# Minibinder design review: a Gualtarvirus LysM protein

The target is a LysM domain-containing protein from Gualtarvirus, possibly just one domain of it.

Target sequence: MKILLTDVILNTTIMVESNFIISAMSTDSGTAIRYHTGDDNSATTVVAEPIHYITNACNHEFRVYYVKPGDTLSEIAQVLGVSMSHLIKSNPNIVNPDRIYPMQVLKY

Its binding site consists mostly of strands and loops, and the binder is a helical protein of 69 residues.

Starting binder sequence: SLEELRREMRRALERLKRAIRSTDDPRFREKLSEMYVFVLVVAEDEELQRRYGDWVRENYLRRVERALQ

Computed backbone of the complex, before any changes:
């Protein structure tokens, strides 16, 4: 289903298919989202709508973790309470589990 | 100091926002937008600032500066 969101970085209205939303995280300035734009491309922005508006439209929650300096994937899995294999499956962009970088966004 | 880090992050957010609005390259815009969200997350979390502030200032904010040049 298509939802209208207020992009606060670009100061414009965007229309996004709810099943194209890859990740969402609440911030004091709104909801940070990443979504598919087609042809293996994605876009990142902040929208004014609260995260529950997005999770209701998507009919699921978003769980996102930002990799910090010195993190390992196994330590992150333990902190988040998930298996390492679950974390790898949730992040198909991880080619080498031993090579994750600060600022990398992990879904779980 | 945390006060100086916060000042640098606010400046980075404003510069990133201006660059995002002005570029017509969608790949560059996406790179800058990812940086914007990260800096926003750190700017709102005092524990991240205390624990990782030196790394953010020495590494990430320098990466932001290079991207904006």
């Amino acid at each position: 289903m298509k939802i209208l969101l207020t992009d606060v970085i670009l100061n414009t209205t965007i229309m996004v298919e709810s099943n194209f939303i890859i990740s969402a995280m609440s911030t004091d300035s709104g909801t940070a989202i990443r979504y598919h734009t087609g042809d293996d491309n994605s876009a990142t922005t902040v929208v004014a709508e609260p995260i529950h508006y997005i999770t209701n439209a998507c009919n699921h929650e978003f769980r996102v973790y930002y990799v910090k300096p010195g993190d390992t994937l196994s330590e992150i899995a333990q902190v988040l309470g998930v298996s390492m294999s679950h974390l790898i499956k949730s992040n198909p962009n991880i080619v080498n589990p031993d090579r994750i970088y600060p600022m990398q966004v992990l879904k779980y | 100091s945390l006060e100086e880090l916060r000042r640098e992050m606010r400046r980075a957010l404003e510069r990133l926002k201006r660059a995002i609005r002005s570029t017509d390259d969608p790949r560059f815009r996406e790179k800058l937008s990812e940086m914007y969200v990260f800096v926003l997350v750190v700017a709102e979390d005092e524990e991240l600032q205390r624990r990782y502030g030196d790394w953010v200032r020495e590494n990430y904010l320098r990466r932001v500066e290079r991207a904006l040049q």

All structures and binding outcomes here are computed, not measured.

Initially, binder helix 1 meets the target loop around I9. Helix 2 lies across target strand residues including T27, T44, Y66 and M103, and helix 3 reaches target K68, P69 and P102. Each variant substitutes binder residues in the current lead, the best design so far, and is compared with it.

## Helix 2 and the target strands

The first variant combines E34D, V41I and E44Q, and its predicted affinity is lower. Binder D34 keeps the salt bridge to target R34 and adds a hydrogen bond to target T44, while I41 meets the same residues as valine. Binder Q44 removes a negative charge near target D28 and adds a bond to the target S26 backbone. These seemingly favorable contacts do not explain the loss.

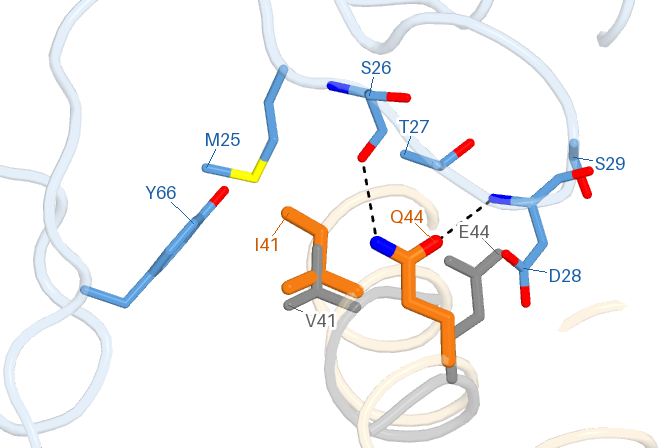
E44Q and V41I near target M25, S26, T27, D28 and Y66, with old side chains gray, new ones orange and target residues blue. Dashes in these pictures mark polar contacts in a single prediction; the text goes by what most predictions agree on, which may be fewer bonds.

With E30K and E44D, predicted binding is reduced. Binder E30 rests against target A43 and T44, bonding to the latter's backbone and side chain; lysine instead bonds to target S42. The shorter binder D44 loses target T27, and the salt bridge to target R34 disappears. Either substitution could be responsible.

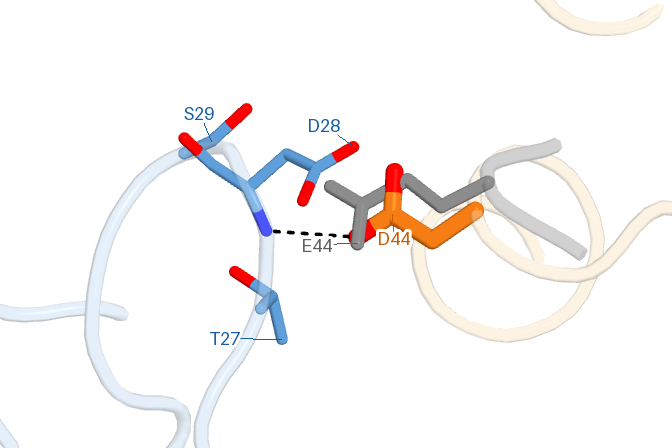
E44D beside target T27, D28 and S29.

F38Q with V41I comes out ahead in the prediction and becomes the current lead. Binder Q38 keeps target M103 but gives up Y66, and binder I41 keeps target Y66 but gives up M25. The benefit may lie elsewhere: binder D45 forms a salt bridge with target K68, and binder R21 and L48 reach target L10 and P69, respectively.

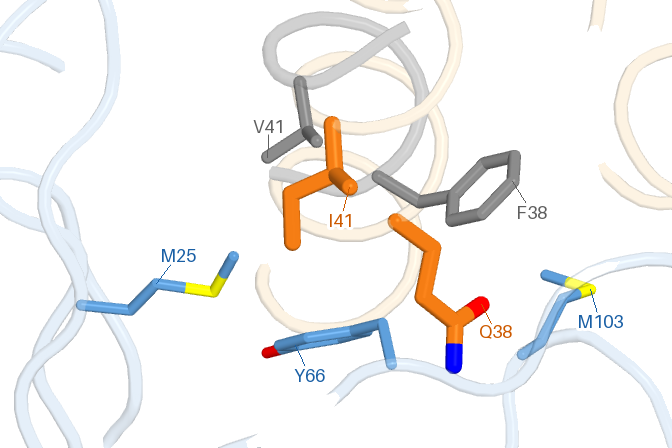
V41I and F38Q with target M25, Y66 and M103.

## The surface around target Y66 and P69

L48D and Y52L leave predicted binding essentially unchanged and are not kept. Binder D48 retains target K68 but loses P69, which binder L52 still touches as tyrosine did. This edge of the interface seems to tolerate different side chains.

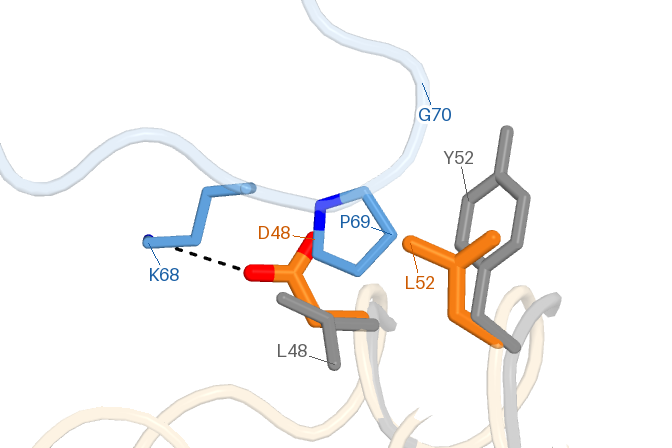
L48D and Y52L beside target K68, P69 and G70.

When Q38Y, L48K and Y60I are made together, predicted affinity rises, and all three carry forward. Binder Y38 keeps target M103, recovers target Y66 and hydrogen-bonds to the target V67 backbone. Binder K48 touches target K68 but not P69, binder I60 stays on target M103, and binder D45 loses its salt bridge. Tyrosine's pairing of a ring with a hydroxyl plausibly helps, though its effect is not isolated.

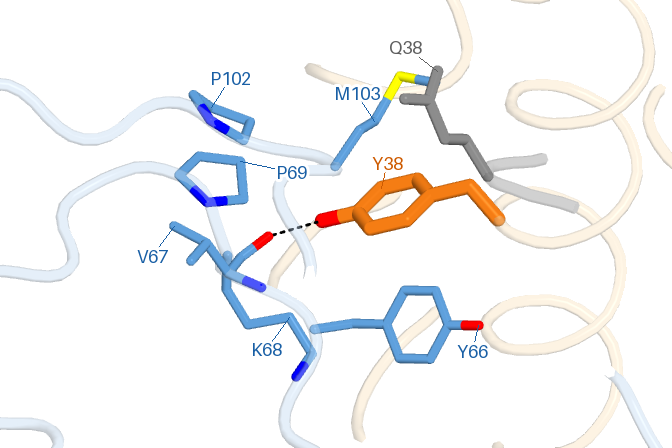
Q38Y among target Y66, V67, P102 and M103.

## The target I9 loop and the central strands

R21N with L40R comes out far behind in the prediction. Binder N21 preserves arginine's bond to the target I9 backbone and its contact with target L10. Binder R40 exchanges leucine's packing against target T27 and S29 for a hydrogen bond to S29, and binder V37 and E44 lose target A32 and T27, respectively. Looser central packing may outweigh the new polar contacts.

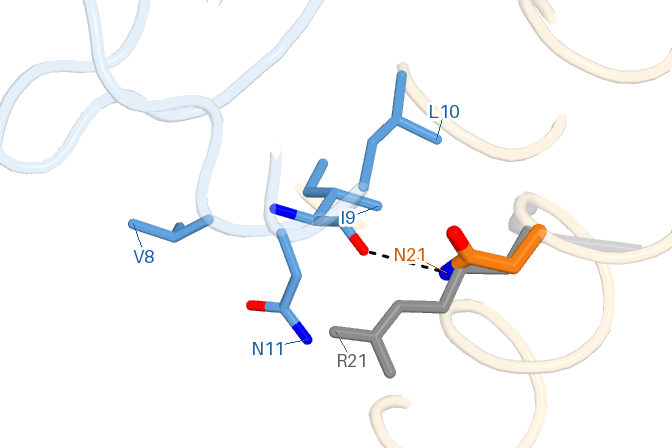
R21N beside target V8, I9, L10 and N11.

For R21W with S33Q, predicted affinity falls. Tryptophan also preserves the contacts with target I9 and L10, while binder Q33 bonds to the target T44 backbone in place of serine's close fit against that residue. Binder Y36, V37 and L40 lose target V46, A32 and T27, respectively, suggesting that the added bulk shifts helix 2.

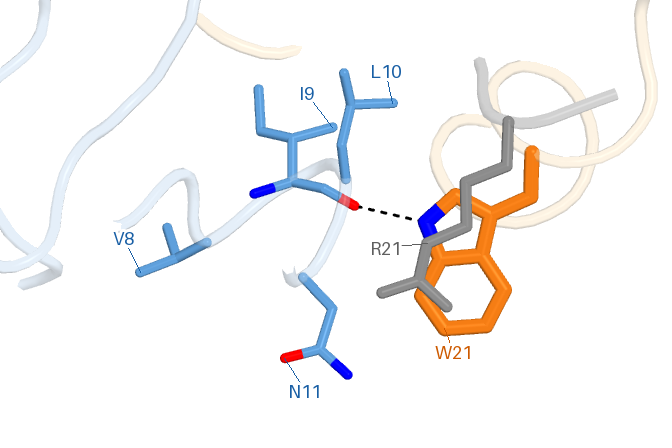
R21W at the target loop from V8 to N11.

Combining E34D, V37A and Y52F makes predicted affinity much lower. Binder V37 sits against target A32, T44 and Y66, whereas alanine only grazes T44, and binder E30 loses its hold on that threonine too. Binder D34 gains a salt bridge to target R34, and binder F52 trades target K68 for G70. The missing valine methyl groups are a likely cause, since they fill the middle of the interface.

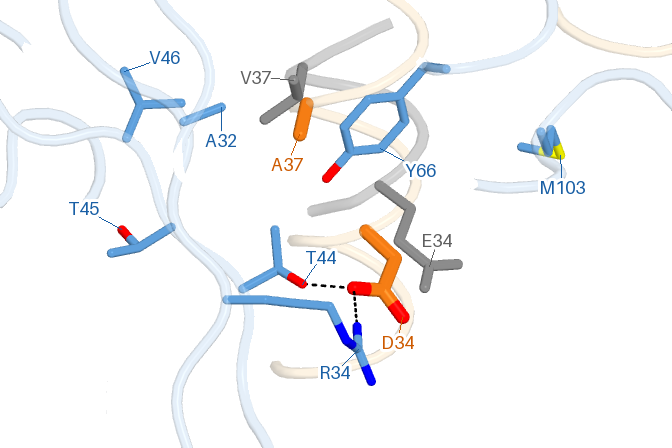
V37A and E34D with target A32, R34, T44 and Y66.

The L40R and E44N variant comes out behind in the prediction. Binder R40 again bonds to target S29 and now touches target V46. Binder N44 bonds to target D28, but glutamate's bond to its backbone is gone. Neither new residue covers target T27, which may cost more than removing the like-charge pair gains.

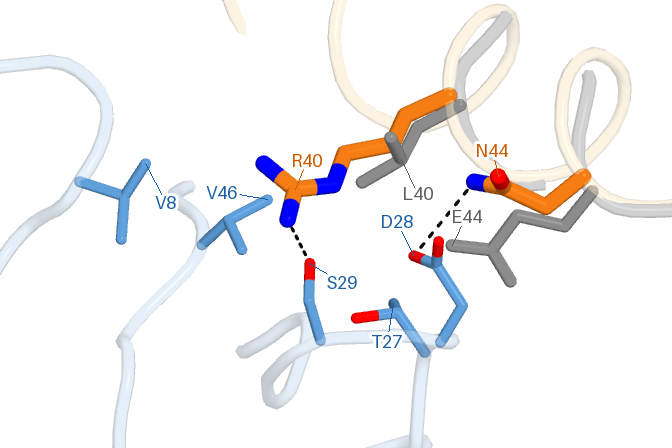
L40R and E44N near target T27, D28, S29 and V46.

With E30P and Y36R, predicted binding is sharply reduced. The binder cannot be placed reliably on the target, so its new contacts are unknown. Proline cannot reproduce the hydrogen bonds of binder E30 to target T44, and arginine puts a charge where binder Y36 covered nonpolar target I9 and V46. Either could destabilize the complex.

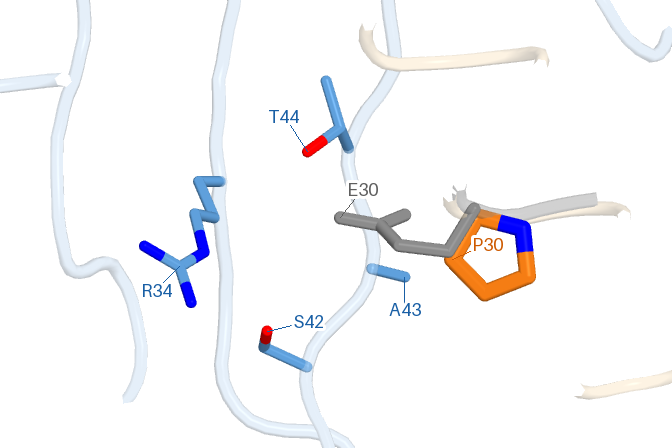
E30P, with the variant laid onto the earlier design's pose, near target R34, S42, A43 and T44.

K17R, Y36R and Y52F together come out far behind in the prediction. Binder R17 keeps target I9, as does binder R36, but the latter loses target V46. Binder F52 again moves from target K68 toward G70, and binder W55 and I60 lose target M103. New salt bridges to target R34 do not compensate. Y36R, shared with the previous variant, is a reasonable suspect.

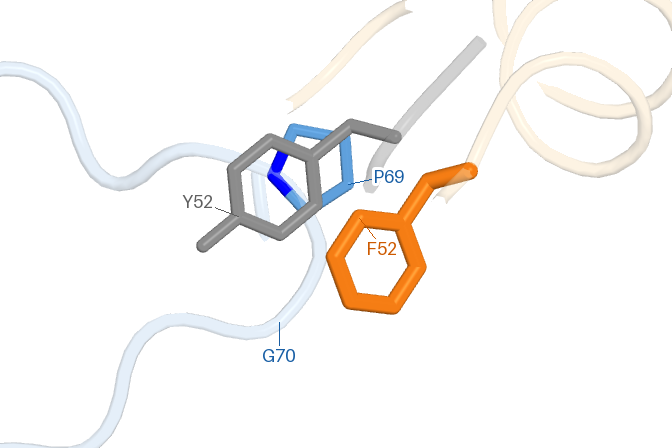
Y52F beside target P69 and G70, with the old binder laid onto the new pose.

## The binder's helices 2 and 3

A43L and E58R improve predicted binding, and this variant becomes the current lead. Neither position makes lasting contact with the target, before or after. Elsewhere, binder Y38 gains packing against target V67 and a bond to the target M103 backbone, and binder I41 reaches target K68, while helix 3 sheds some contacts. An indirect effect on how the helices sit is possible, but the contacts do not establish the cause.

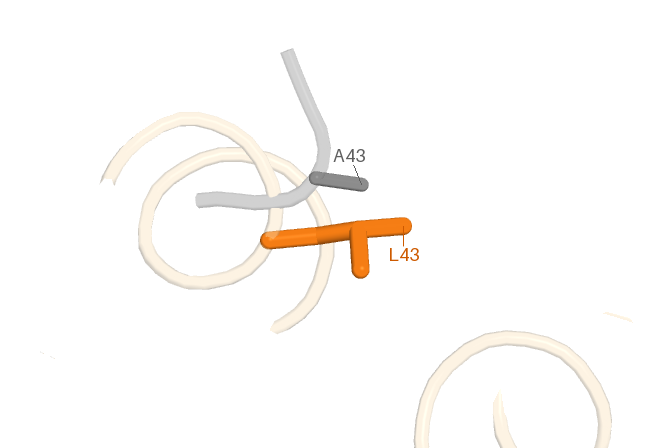
A43L on the binder, with no target residue near enough to be drawn.

After E30Q and Y38N, predicted affinity is lower. Binder Q30 loses the bonds to target T44 and only brushes target S42, despite being similar in size to glutamate. Binder N38 keeps some contact with target M103 but loses target Y66, V67 and the backbone hydrogen bonds. Both losses may contribute.

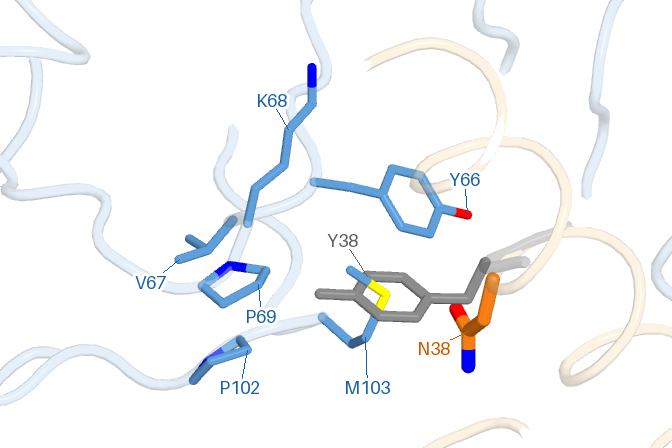
Y38N among target Y66, V67, P102 and M103.

With E30K, L40R and Y52R, predicted affinity falls steeply. Binder K30 leaves target T44 for N41 and S42, and binder R52 gives up tyrosine's fit against target P69 and G70. Binder R40 gains a salt bridge to target D28, but binder S33 and V37 lose target T44 and A32, respectively. Once more, new polar contacts appear to be a poor exchange for close packing.

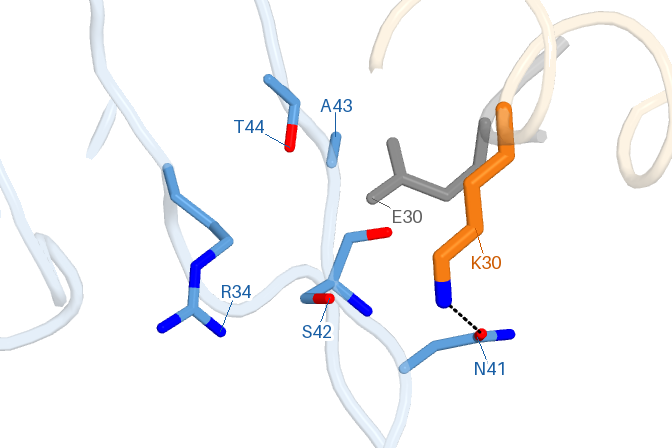
E30K near target N41, S42, A43 and T44.

Y36F with Y52F leaves predicted binding about the same, so the current lead stays. Binder F36 still covers target I9 and V46, and binder F52 still covers target P69 and G70. Since only the hydroxyls are removed, the rings seem sufficient at both positions.

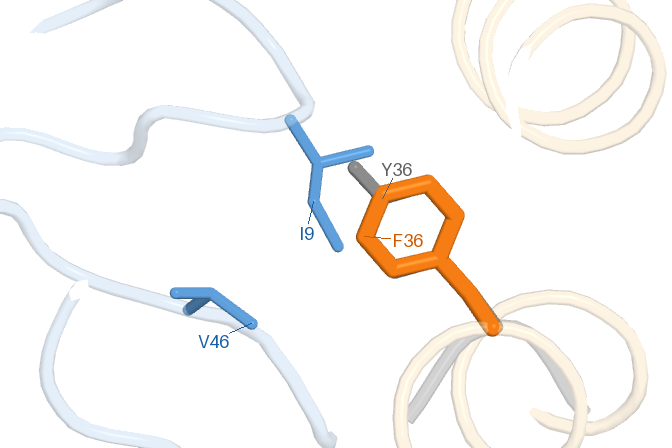
Y36F with target I9 and V46.

The Y38I and N59F variant has reduced predicted binding. Binder I38 retains only target M103, as asparagine did, which suggests that hydrophobicity alone cannot replace tyrosine's reach and backbone bonds. Binder position 59 stays marginal, skimming target P102 instead of M103, and added contacts with target P69 do not make up the difference.

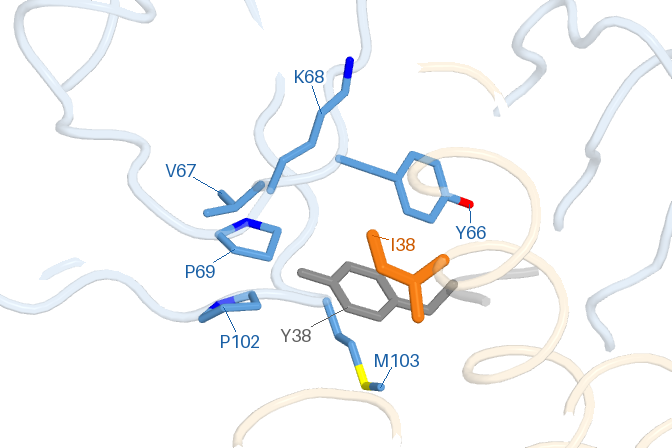
Y38I among target Y66, V67, P69 and M103.

## The target loops around I9, D28 and K68

For K17Y, R21M and K48L, predicted affinity is far lower. Binder Y17 still touches target I9, but binder M21 loses the bond to its backbone. In the current lead, binder K48 bonds to the target P69 backbone and forms a salt bridge with target D71; leucine merely lies against target K68 and P69. Losing polar anchors at both edges probably matters, though binder Y36, Y38 and I41 also lose some packing.

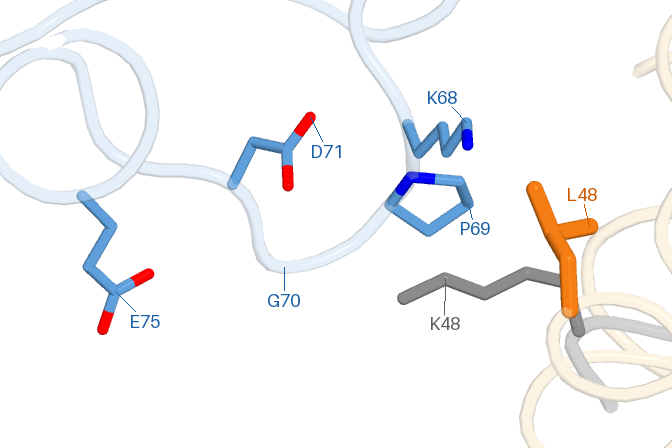
K48L beside target K68, P69, G70 and D71.

E44L, D45E and W55V put the next variant behind in the prediction. Binder L44 stays against target T27 and D28, but its side chain cannot bond to the backbone. Binder E45 preserves the salt bridge to target K68, while the small binder V55 loses tryptophan's contacts with target P69 and P102. The lost bond and the lost ring are both plausible causes.

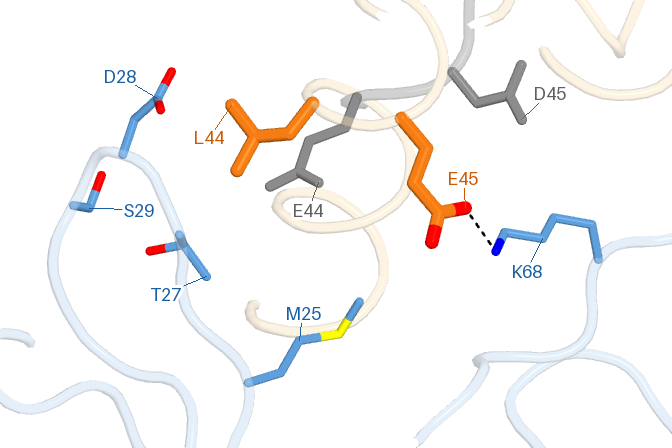
E44L and D45E near target T27, D28 and K68.

With E34N and E44H, predicted affinity falls. Binder N34 turns a faint contact with target T44 into a hydrogen bond. Binder H44 bonds to target D28 but loses the backbone bond and target T27. That may contribute, although the earlier E44Q variant kept both and also fell behind, so these contacts alone do not explain the results at this position.

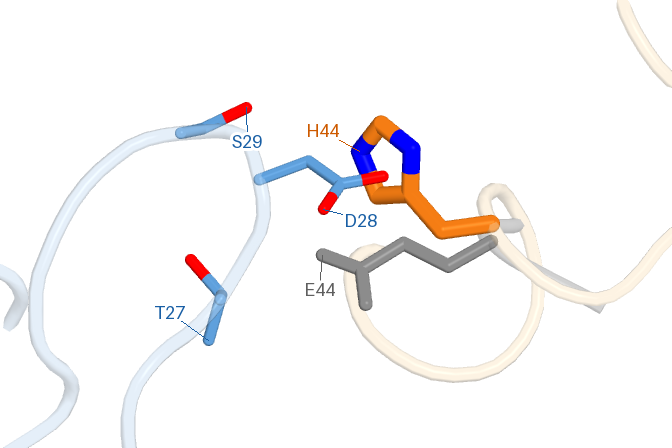
E44H beside target T27, D28 and S29.

## The whole interface

The best design is the lead produced by A43L and E58R. Relative to the start it carries F38Y, V41I, A43L, L48K, E58R and Y60I. It comes out far ahead of the start in the prediction, and its interface is modelled with confidence.

Final binder sequence: SLEELRREMRRALERLKRAIRSTDDPRFREKLSEMYVYVLIVLEDEEKQRRYGDWVRRNILRRVERALQ

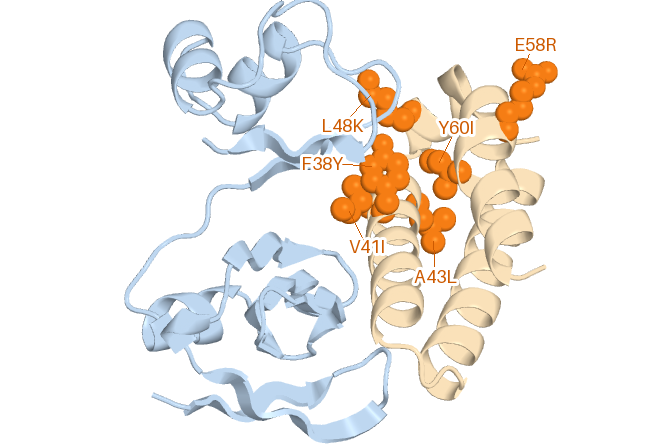
The final complex, with the target pale blue, the binder pale orange and side chains that differ from the start as orange spheres.

Because substitutions were always made in groups, preferences at single positions are inferences. The predictions favor a closely packed helix 2, with binder V37 against target A32, T44 and Y66, and binder I41 against target M25, Y66 and K68. They favor tyrosine or phenylalanine at binder position 36, over target I9 and V46. At position 38 they favor tyrosine, which both covers target Y66 and bonds to the backbone of target V67 and M103.

Around this center, the predictions favor polar side chains that reach the target backbone: binder R21 to target I9, binder E30 to target T44, binder E44 to target D28 despite the like charge, and binder K48 to target P69. Binder D45 and K48 also complement the charges of target K68 and D71, and binder W55 covers target P69 and P102. Binder position 52 appears to accept tyrosine, phenylalanine or leucine, and L43 and R58 are worth keeping as a pair.

The predictions disfavor variants with arginine at binder position 36 or 40, alanine at 37, a shorter side chain in place of Y38, or any tested replacement of E30 or E44. They also give no reason to chase a salt bridge to target R34 at the expense of central packing.